The target, a winged helix-turn-helix transcriptional regulator from Jatrophihabitans (possibly one domain of it): MTSPTRDSTTDRPLAELFTLIGRRWTLRILWELRERTLSFNDLRRAVGGMSQSVLVTRLTELFGAGLVADVAGGYRLTPDGESLAREIGHLDAWAARWATDR

The starting design, a 75-residue minibinder: SNFFRRIFEVDSDNEAMLRVAGVFLRMEFGEPDDEEAIRIIRELMEALKESDLSEETKKIIQKVLEQMLKDYEEQ

Folding the sequences together gives this model.
Amino acid sequence: MTSPTRDSTTDRPLAELFTLIGRRWTLRILWELRERTLSFNDLRRAVGGMSQSVLVTRLTELFGAGLVADVAGGYRLTPDGESLAREIGHLDAWAARWATDR
Amino acid sequence: SNFFRRIFEVDSDNEAMLRVAGVFLRMEFGEPDDEEAIRIIRELMEALKESDLSEETKKIIQKVLEQMLKDYEEQ
Repeated sequence: MTSPTRDSTTDRPLAELFTLIGRRWTLRILWELRERTLSFNDLRRAVGGMSQSVLVTRLTELFGAGLVADVAGGYRLTPDGESLAREIGHLDAWAARWATDR
Repeated sequence: SNFFRRIFEVDSDNEAMLRVAGVFLRMEFGEPDDEEAIRIIRELMEALKESDLSEETKKIIQKVLEQMLKDYEEQ
């Protein structure tokens, strides 16, 4: 099996994901919505320090990526969002071990 | 710095992106003040310039680092 490596960044799924999660607050939002629904205001409180306009922007990006859904009571992760949050947990564990070895 | 230079000593471009994402994770959950976060991002930018990554991957990572820098500078 060969991975297609094209000249465009749109042909590199990891690069697209990296661009999405490479915004301040995005990883934290995904983490806070694990296995629960939070209202807009509760999410702002859980993350802390994030303005309303920034949260709107991040949620819009996450909706467009199919990772977050607007439901009764607020926002929650989609099944894809929950899967990504599990991978984020694995990356966090790796990063912690890697940083400790310095 | 040696720490940041080693982030880009990788066998694949995808690994470089994953390592930068790991730094972002540590930053977001460690909650450094904005000045420390900005310094970390700028150290990564300097290390990226010295790396042996492909030019396309350097552009991708640089663009993401620039965006993260703006995110910390703007609130």

The site was largely helical. The target offered nonpolar surface at Leu14, Phe18, Leu27, Trp31, Ile88, Leu91, Trp94 and Trp98, and positive charge at Arg23, Arg24, Arg28 and Arg58. The binder's second helix ran across much of this surface, with its first helix beside the target's Trp98 and its fourth reaching from Phe18 to the arginines. Nothing here was measured: all structures and binding effects were computational predictions. Each trial altered the incumbent, the best design so far, and was judged against it.

The first trial combined L25W and I61Y. The binder's Leu25 had nestled among the target's Leu27, Ile88, Leu91 and Asp92, while Ile61 touched Phe18. Introducing the pair sharply lowered the predicted affinity. The tryptophan reached the target's Trp31 but left Leu91, the tyrosine stayed on Phe18, and contacts elsewhere in both helices lapsed. Either larger ring may have disturbed the fit.

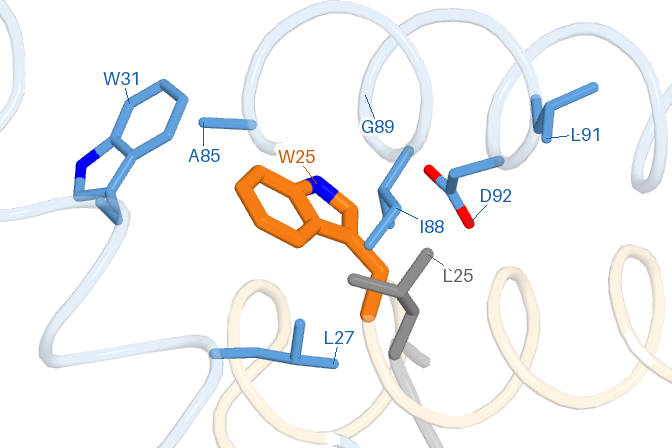
L25W among the target's Leu27, Trp31, Ile88, Leu91 and Asp92, with the old side chain gray, the new one orange and target residues blue. Each close-up shows one of several predicted models, with close polar atoms joined by dashes; the text follows the consensus of the predictions, so the two can differ.

E28R and V64S were also tried on the starting design. The binder's Glu28 had lain against the target's Arg24 and hydrogen-bonded to the backbone of Trp25; Val64 had covered Phe18, Thr19 and Gly22. The replacements greatly weakened predicted binding. No reliable pose emerged, so new contacts could not be assigned. Placing a positive charge among arginines and stripping away nonpolar cover were both plausible causes.

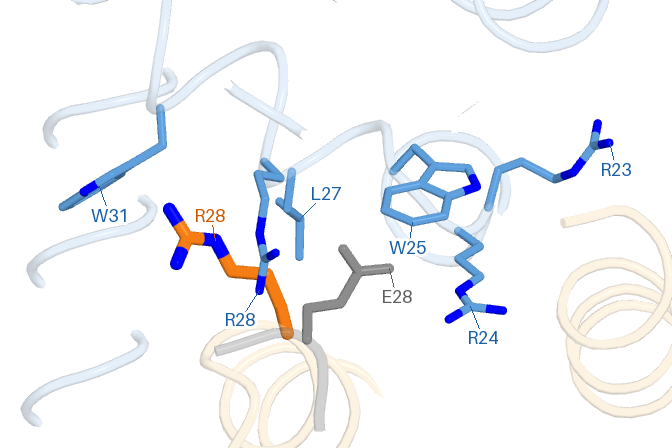
E28R near the target's Arg23, Arg24, Trp25 and Arg28.

The third trial paired R26W with M68Y. The binder's Arg26 had rested on the target's Ala95 and Ala96, and Met68 on Gly22, Arg23 and Arg24. Under these replacements, the computed affinity moved upward, and the design became the incumbent. Trp26 lay against the target's Trp98 and Ala99, Tyr68 stayed with both arginines, and the binder's Phe4 joined the packing on Trp98. An indole probably suited that nonpolar patch, and a tyrosine ring can lie along arginine side chains, but the two contributions could not be separated.

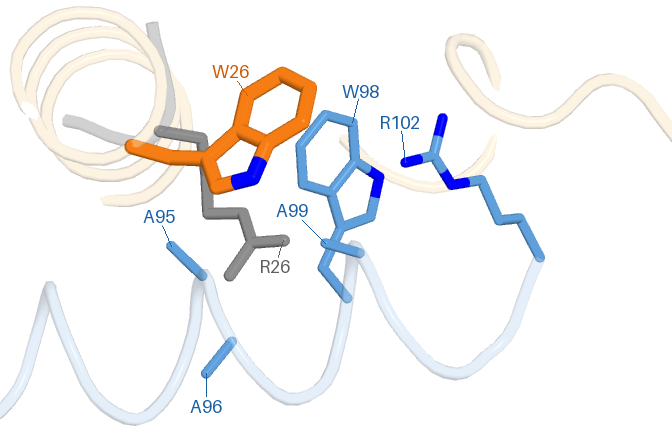
R26W beside the target's Ala95, Ala96, Trp98 and Ala99.

Next came N14L and V20E, at binder positions touching the target's Leu14 and Phe18, respectively. The models suggested that they would render the binder far less potent than the incumbent. Both new side chains kept those partners, but the binder's Leu18 and Ala21 lost their contacts with the same patch. The likelier cause was the glutamate, since a charge is costly to bury against a phenyl ring.

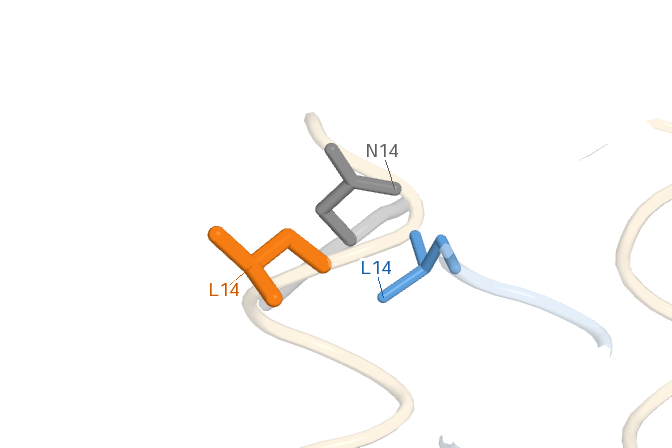
N14L beside the target's Leu14.

F3Y was tested with R19M. The binder's Phe3 had touched the target's Trp98 and Arg102, with a backbone hydrogen bond to Trp98, and Arg19 had lain on Trp94. Introducing these replacements lowered the expected affinity. Tyr3 found no lasting partner, Met19 shifted to the target's Trp98, and the binder's Ile7 and Val23 came away from that ring. Packing around the two tryptophans appeared to have loosened.

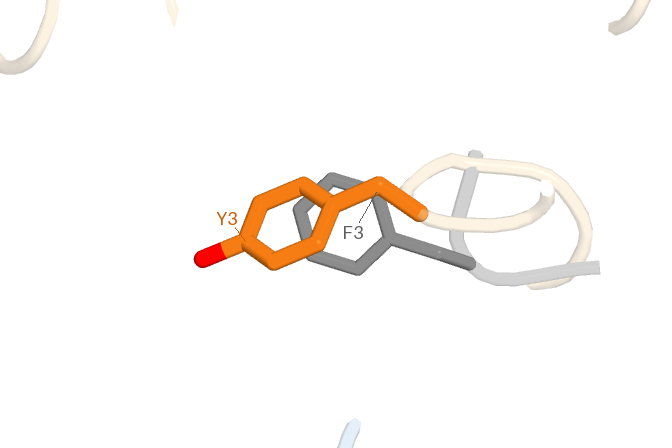
F3Y, with the old binder laid onto the new pose and no target residue near enough to be drawn.

E31Q and D71M each removed a negative charge. The binder's Glu31 had formed a salt bridge with the target's Arg28, while Asp71 bridged to Arg23 and Arg58 and hydrogen-bonded to the backbone of Arg24. Together the replacements weakened modelled binding. Gln31 turned to the target's Trp25 and the backbone of Gly48, and Met71 merely leaned on Arg24. Neutral contacts apparently could not make up for the lost ion pairs.

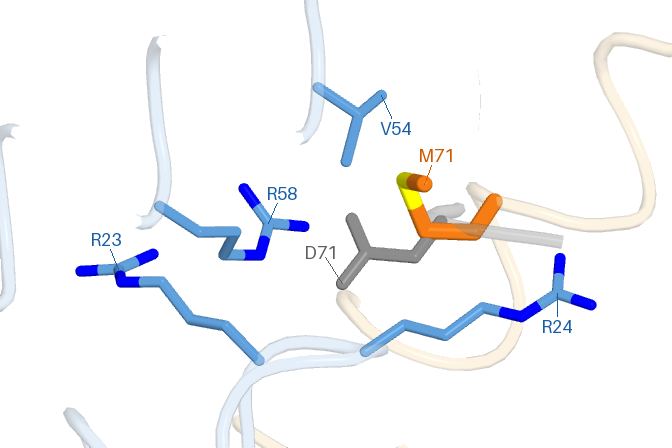
D71M near the target's Arg23, Arg24 and Arg58.

The seventh trial made G22M and E56D. The binder's Gly22 had only grazed the target's Leu91 and Ala95, as Glu56 had Arg12. Under this pair, the predicted affinity fell steeply. Asp56 remained marginal, whereas Met22 pressed on the target's Trp94 and Ala95, and the binder's Phe4 and Val23 lost Trp98. The glycine had probably allowed a close approach between helices that a long side chain obstructed.

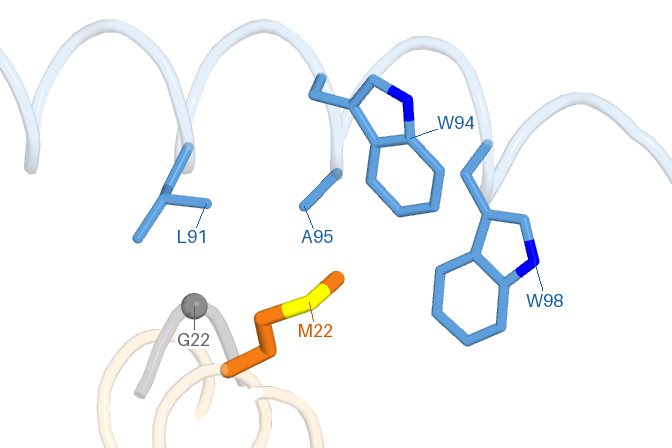
G22M facing the target's Leu91, Trp94, Ala95 and Trp98.

R19K and D71E preserved charge at two positions already examined: the binder's Arg19, on the target's Trp94, and Asp71, among Arg23, Arg24 and Arg58. The replacements were expected to leave the binder less potent than the incumbent. Lys19 still touched Trp94. Glu71 kept the salt bridge to Arg58 but lost both the bridge to Arg23 and the backbone hydrogen bond to Arg24, suggesting that aspartate's shorter reach mattered as well as its charge.

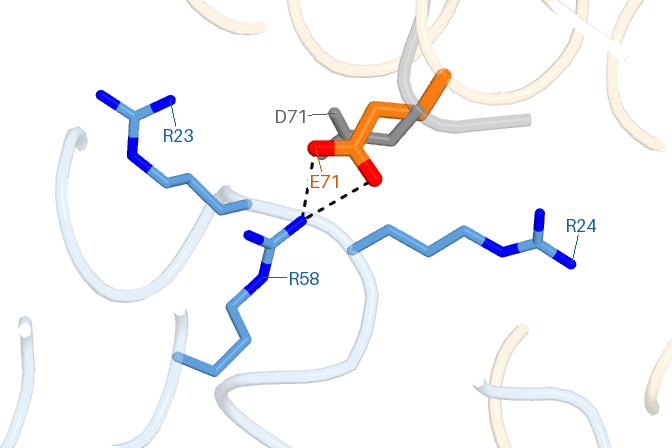
D71E among the target's Arg23, Arg24 and Arg58.

G22K was then paired with E28F. The binder's Gly22 sat just off the target's Leu91 and Ala95; Glu28 lay against Arg24, Trp25 and Arg28, hydrogen-bonding to the backbone of the latter two. Introducing both greatly lowered the computed affinity. Lys22 met the target's Trp94 and Trp98, while the binder's Phe4 and Ile7 lost Trp98. Phe28 lay on the target's Leu27, Arg28 and Trp31 without the hydrogen bonds. Crowding at position 22 and the lost polar anchor may both have contributed.

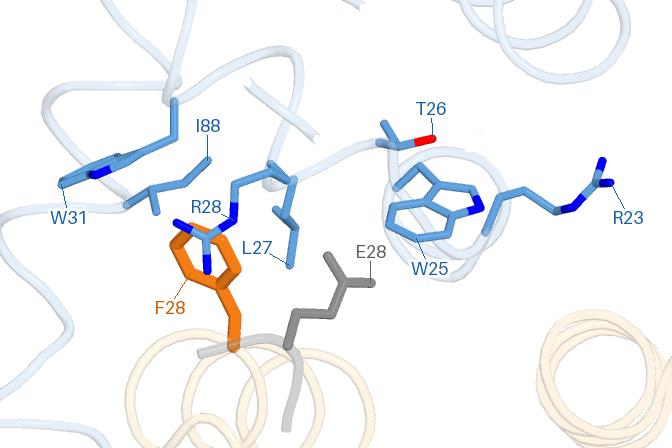
E28F near the target's Trp25, Leu27, Arg28 and Trp31.

The tenth trial, E28Y with E31P, replaced the binder glutamates that held the target's backbone at Trp25 and Arg28 and paired with Arg28's charge. It weakened predicted binding. Tyr28 touched the target's Trp25, Arg28 and Val47, hydrogen-bonding to Arg28 and the Val47 backbone, while Pro31 made no persistent contact. The new bonds seemingly did not repay the loss of two carboxylates beside a basic surface.

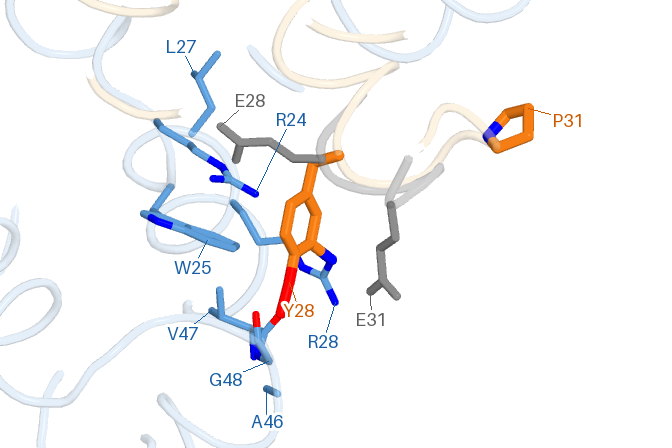
E28Y and E31P near the target's Trp25, Arg28 and Val47.

F3K and F29L each replaced a phenylalanine. The binder's Phe3 had lain on the target's Trp98 and Arg102, and Phe29 on Arg28 and Trp31. Under these replacements, the modelled affinity rose, and both were carried into a new incumbent. Lys3 kept the packing and backbone hydrogen bond with Trp98 and added a bond to the backbone of the target's Ala99, despite the like charge of Arg102 nearby. Leu29 retained both partners, and the binder's Leu25 now reached Trp31. The added bond, a better fit for the smaller leucine, or both could have explained the gain.

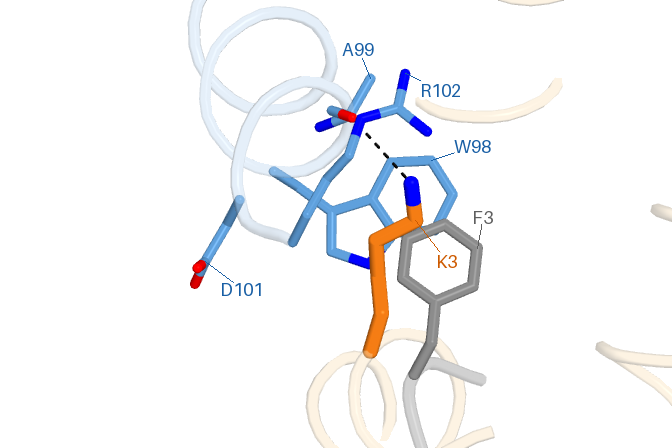
F3K beside the target's Trp98, Ala99, Asp101 and Arg102.

The next replacements were F4I and L25Y. The binder's Phe4 had touched the target's Trp98, and Leu25 had sat among Leu27, Trp31, Ile88 and Asp92. The pair was predicted to make the binder less potent than the incumbent. Ile4 stayed on Trp98 and Tyr25 added the target's Leu91, but the binder's Leu29 lost Arg28, and its Arg6 lost a salt bridge to Asp101. As with tryptophan, a ring at position 25 may have displaced its neighbors, though the isoleucine could also have been responsible.

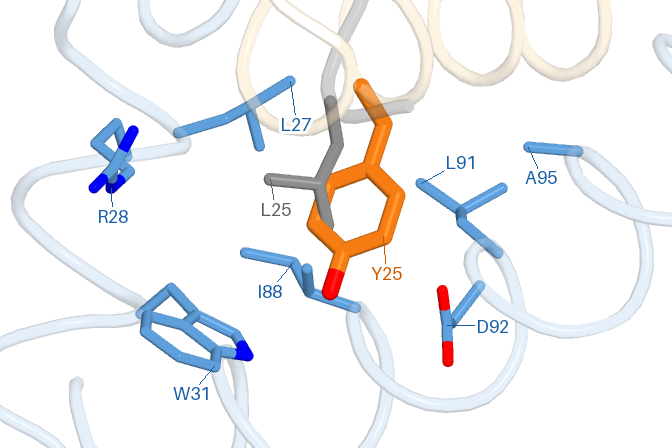
L25Y among the target's Leu27, Trp31, Ile88, Leu91 and Asp92.

F4R and L29T put polar side chains where the binder's Phe4 had met the target's Trp98 and Leu29 had met Arg28 and Trp31. Introducing them lowered the predicted affinity. Arg4 scarcely reached Trp98, Thr29 kept only Trp31, and the binder's Trp26 also lost Trp98. Thinner nonpolar cover on both target tryptophans was a likely reason.

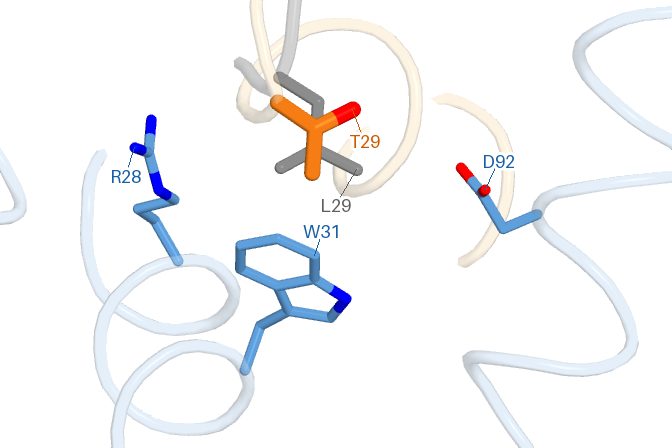
L29T beside the target's Arg28 and Trp31.

F4Y accompanied E28I. The binder's Phe4 lay on the target's Trp98, while Glu28 touched Arg24 and Arg28 and hydrogen-bonded to the Trp25 backbone. The replacements weakened computed binding. Tyr4 kept its partner, and Ile28 lay against the target's Trp25 and Arg28 with no hydrogen bonds. This again pointed to a need for glutamate at position 28, although a cost from the tyrosine was not excluded.

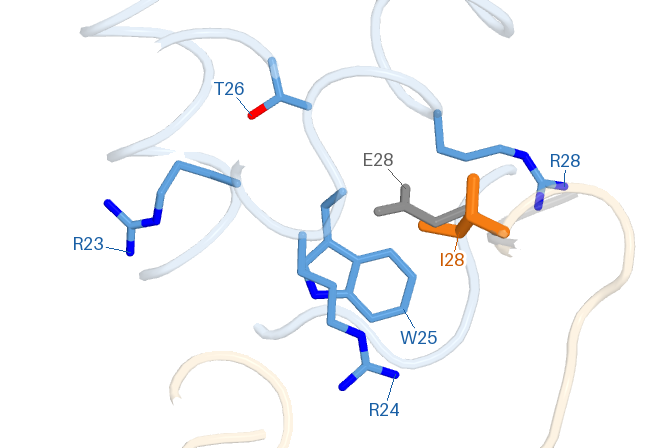
E28I near the target's Arg24, Trp25 and Arg28.

The fifteenth trial combined R6Q and L25M. The binder's Arg6 had paired with the target's Asp101, and Leu25 had touched Leu27, Trp31, Ile88 and Asp92. Under these replacements, the expected affinity hardly moved, and the incumbent stayed. Met25 reproduced the leucine's contacts, while Gln6 only brushed the target's Trp98 and Asp101. Unless opposing effects cancelled, the salt bridge was dispensable and a flexible methionine could stand in for leucine.

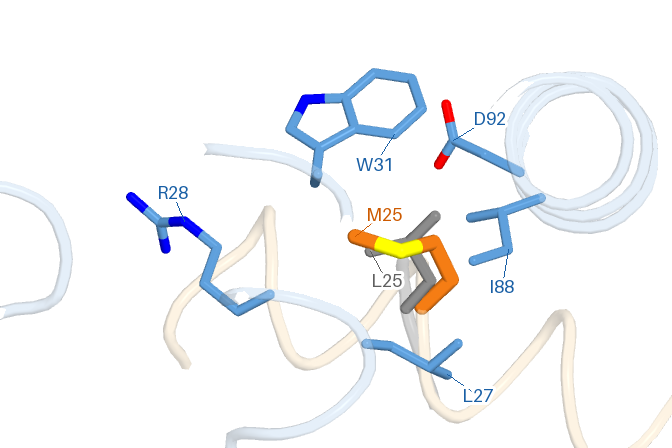
L25M among the target's Leu27, Trp31, Ile88 and Asp92.

R19A was tried with E56L. The binder's Arg19 had rested on the target's Trp94, whereas Glu56 had no stable partner. The calculations suggested a binder less potent than the incumbent. Neither new residue held a target contact, and the bonds from the binder's Lys3 to Ala99 and Arg6 to Asp101 lapsed. Arginine's flat, charged end can stack on an indole, which might explain why designs with methionine, lysine or alanine there all fell short.

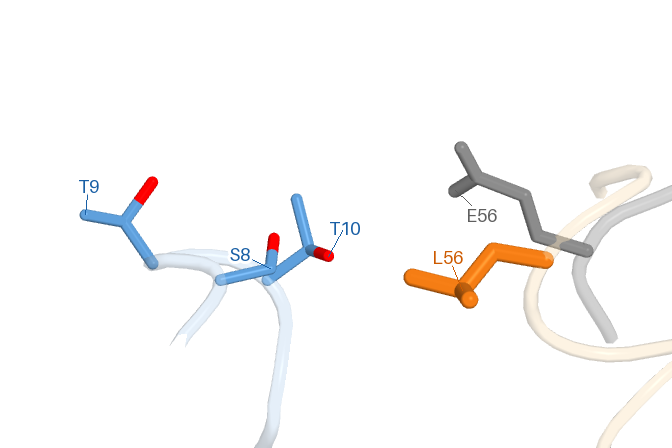
E56L with the target's Ser8, Thr9 and Thr10.

L29W and E56V replaced the binder's Leu29, which touched the target's Arg28 and Trp31, and the unengaged Glu56. Introducing them lowered the modelled affinity. Trp29 kept only Trp31, and Val56 remained out of contact. The indole may have been too bulky, or valine may have suited the binder's helix poorly; the contacts did not settle the matter.

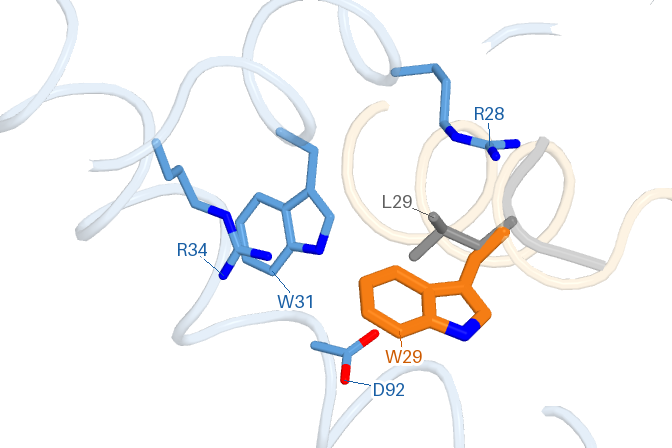
L29W near the target's Arg28 and Trp31.

The best design overall carried F3K, R26W, F29L and M68Y. It had a confidently modelled interface and was predicted to bind far better than the starting design.

Its sequence: SNKFRRIFEVDSDNEAMLRVAGVFLWMELGEPDDEEAIRIIRELMEALKESDLSEETKKIIQKVLEQYLKDYEEQ

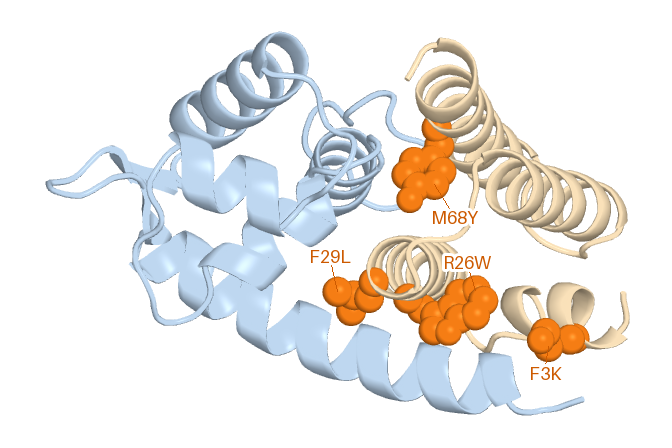
The final complex, with the target pale blue, the binder pale orange and side chains that differ from the start as orange spheres.

The predictions favored a binder that combined close nonpolar packing with well-placed acids, although paired replacements left each single preference an inference. Around the target's Trp94 and Trp98, they favored Lys3, Phe4, Arg19 and Trp26 in the binder, with glycine at position 22 leaving room for the helices to meet. Near the target's Leu27, Trp31 and Ile88, medium-sized nonpolar side chains did best: leucine or methionine at binder position 25 and leucine at 29. The target's Leu14 and Phe18 were covered by the binder's Met17, Leu18, Val20, Ile61 and Val64. The target's arginines were best met by Glu28, Glu31 and the short Asp71, with Tyr68 alongside.

The predictions argued against long side chains at binder position 22, large rings at 25 or 29, charged or polar groups against the target's Phe18, and removing or lengthening the acids that faced its arginines. Additional contacts offered little when they came at the expense of those already holding the interface together.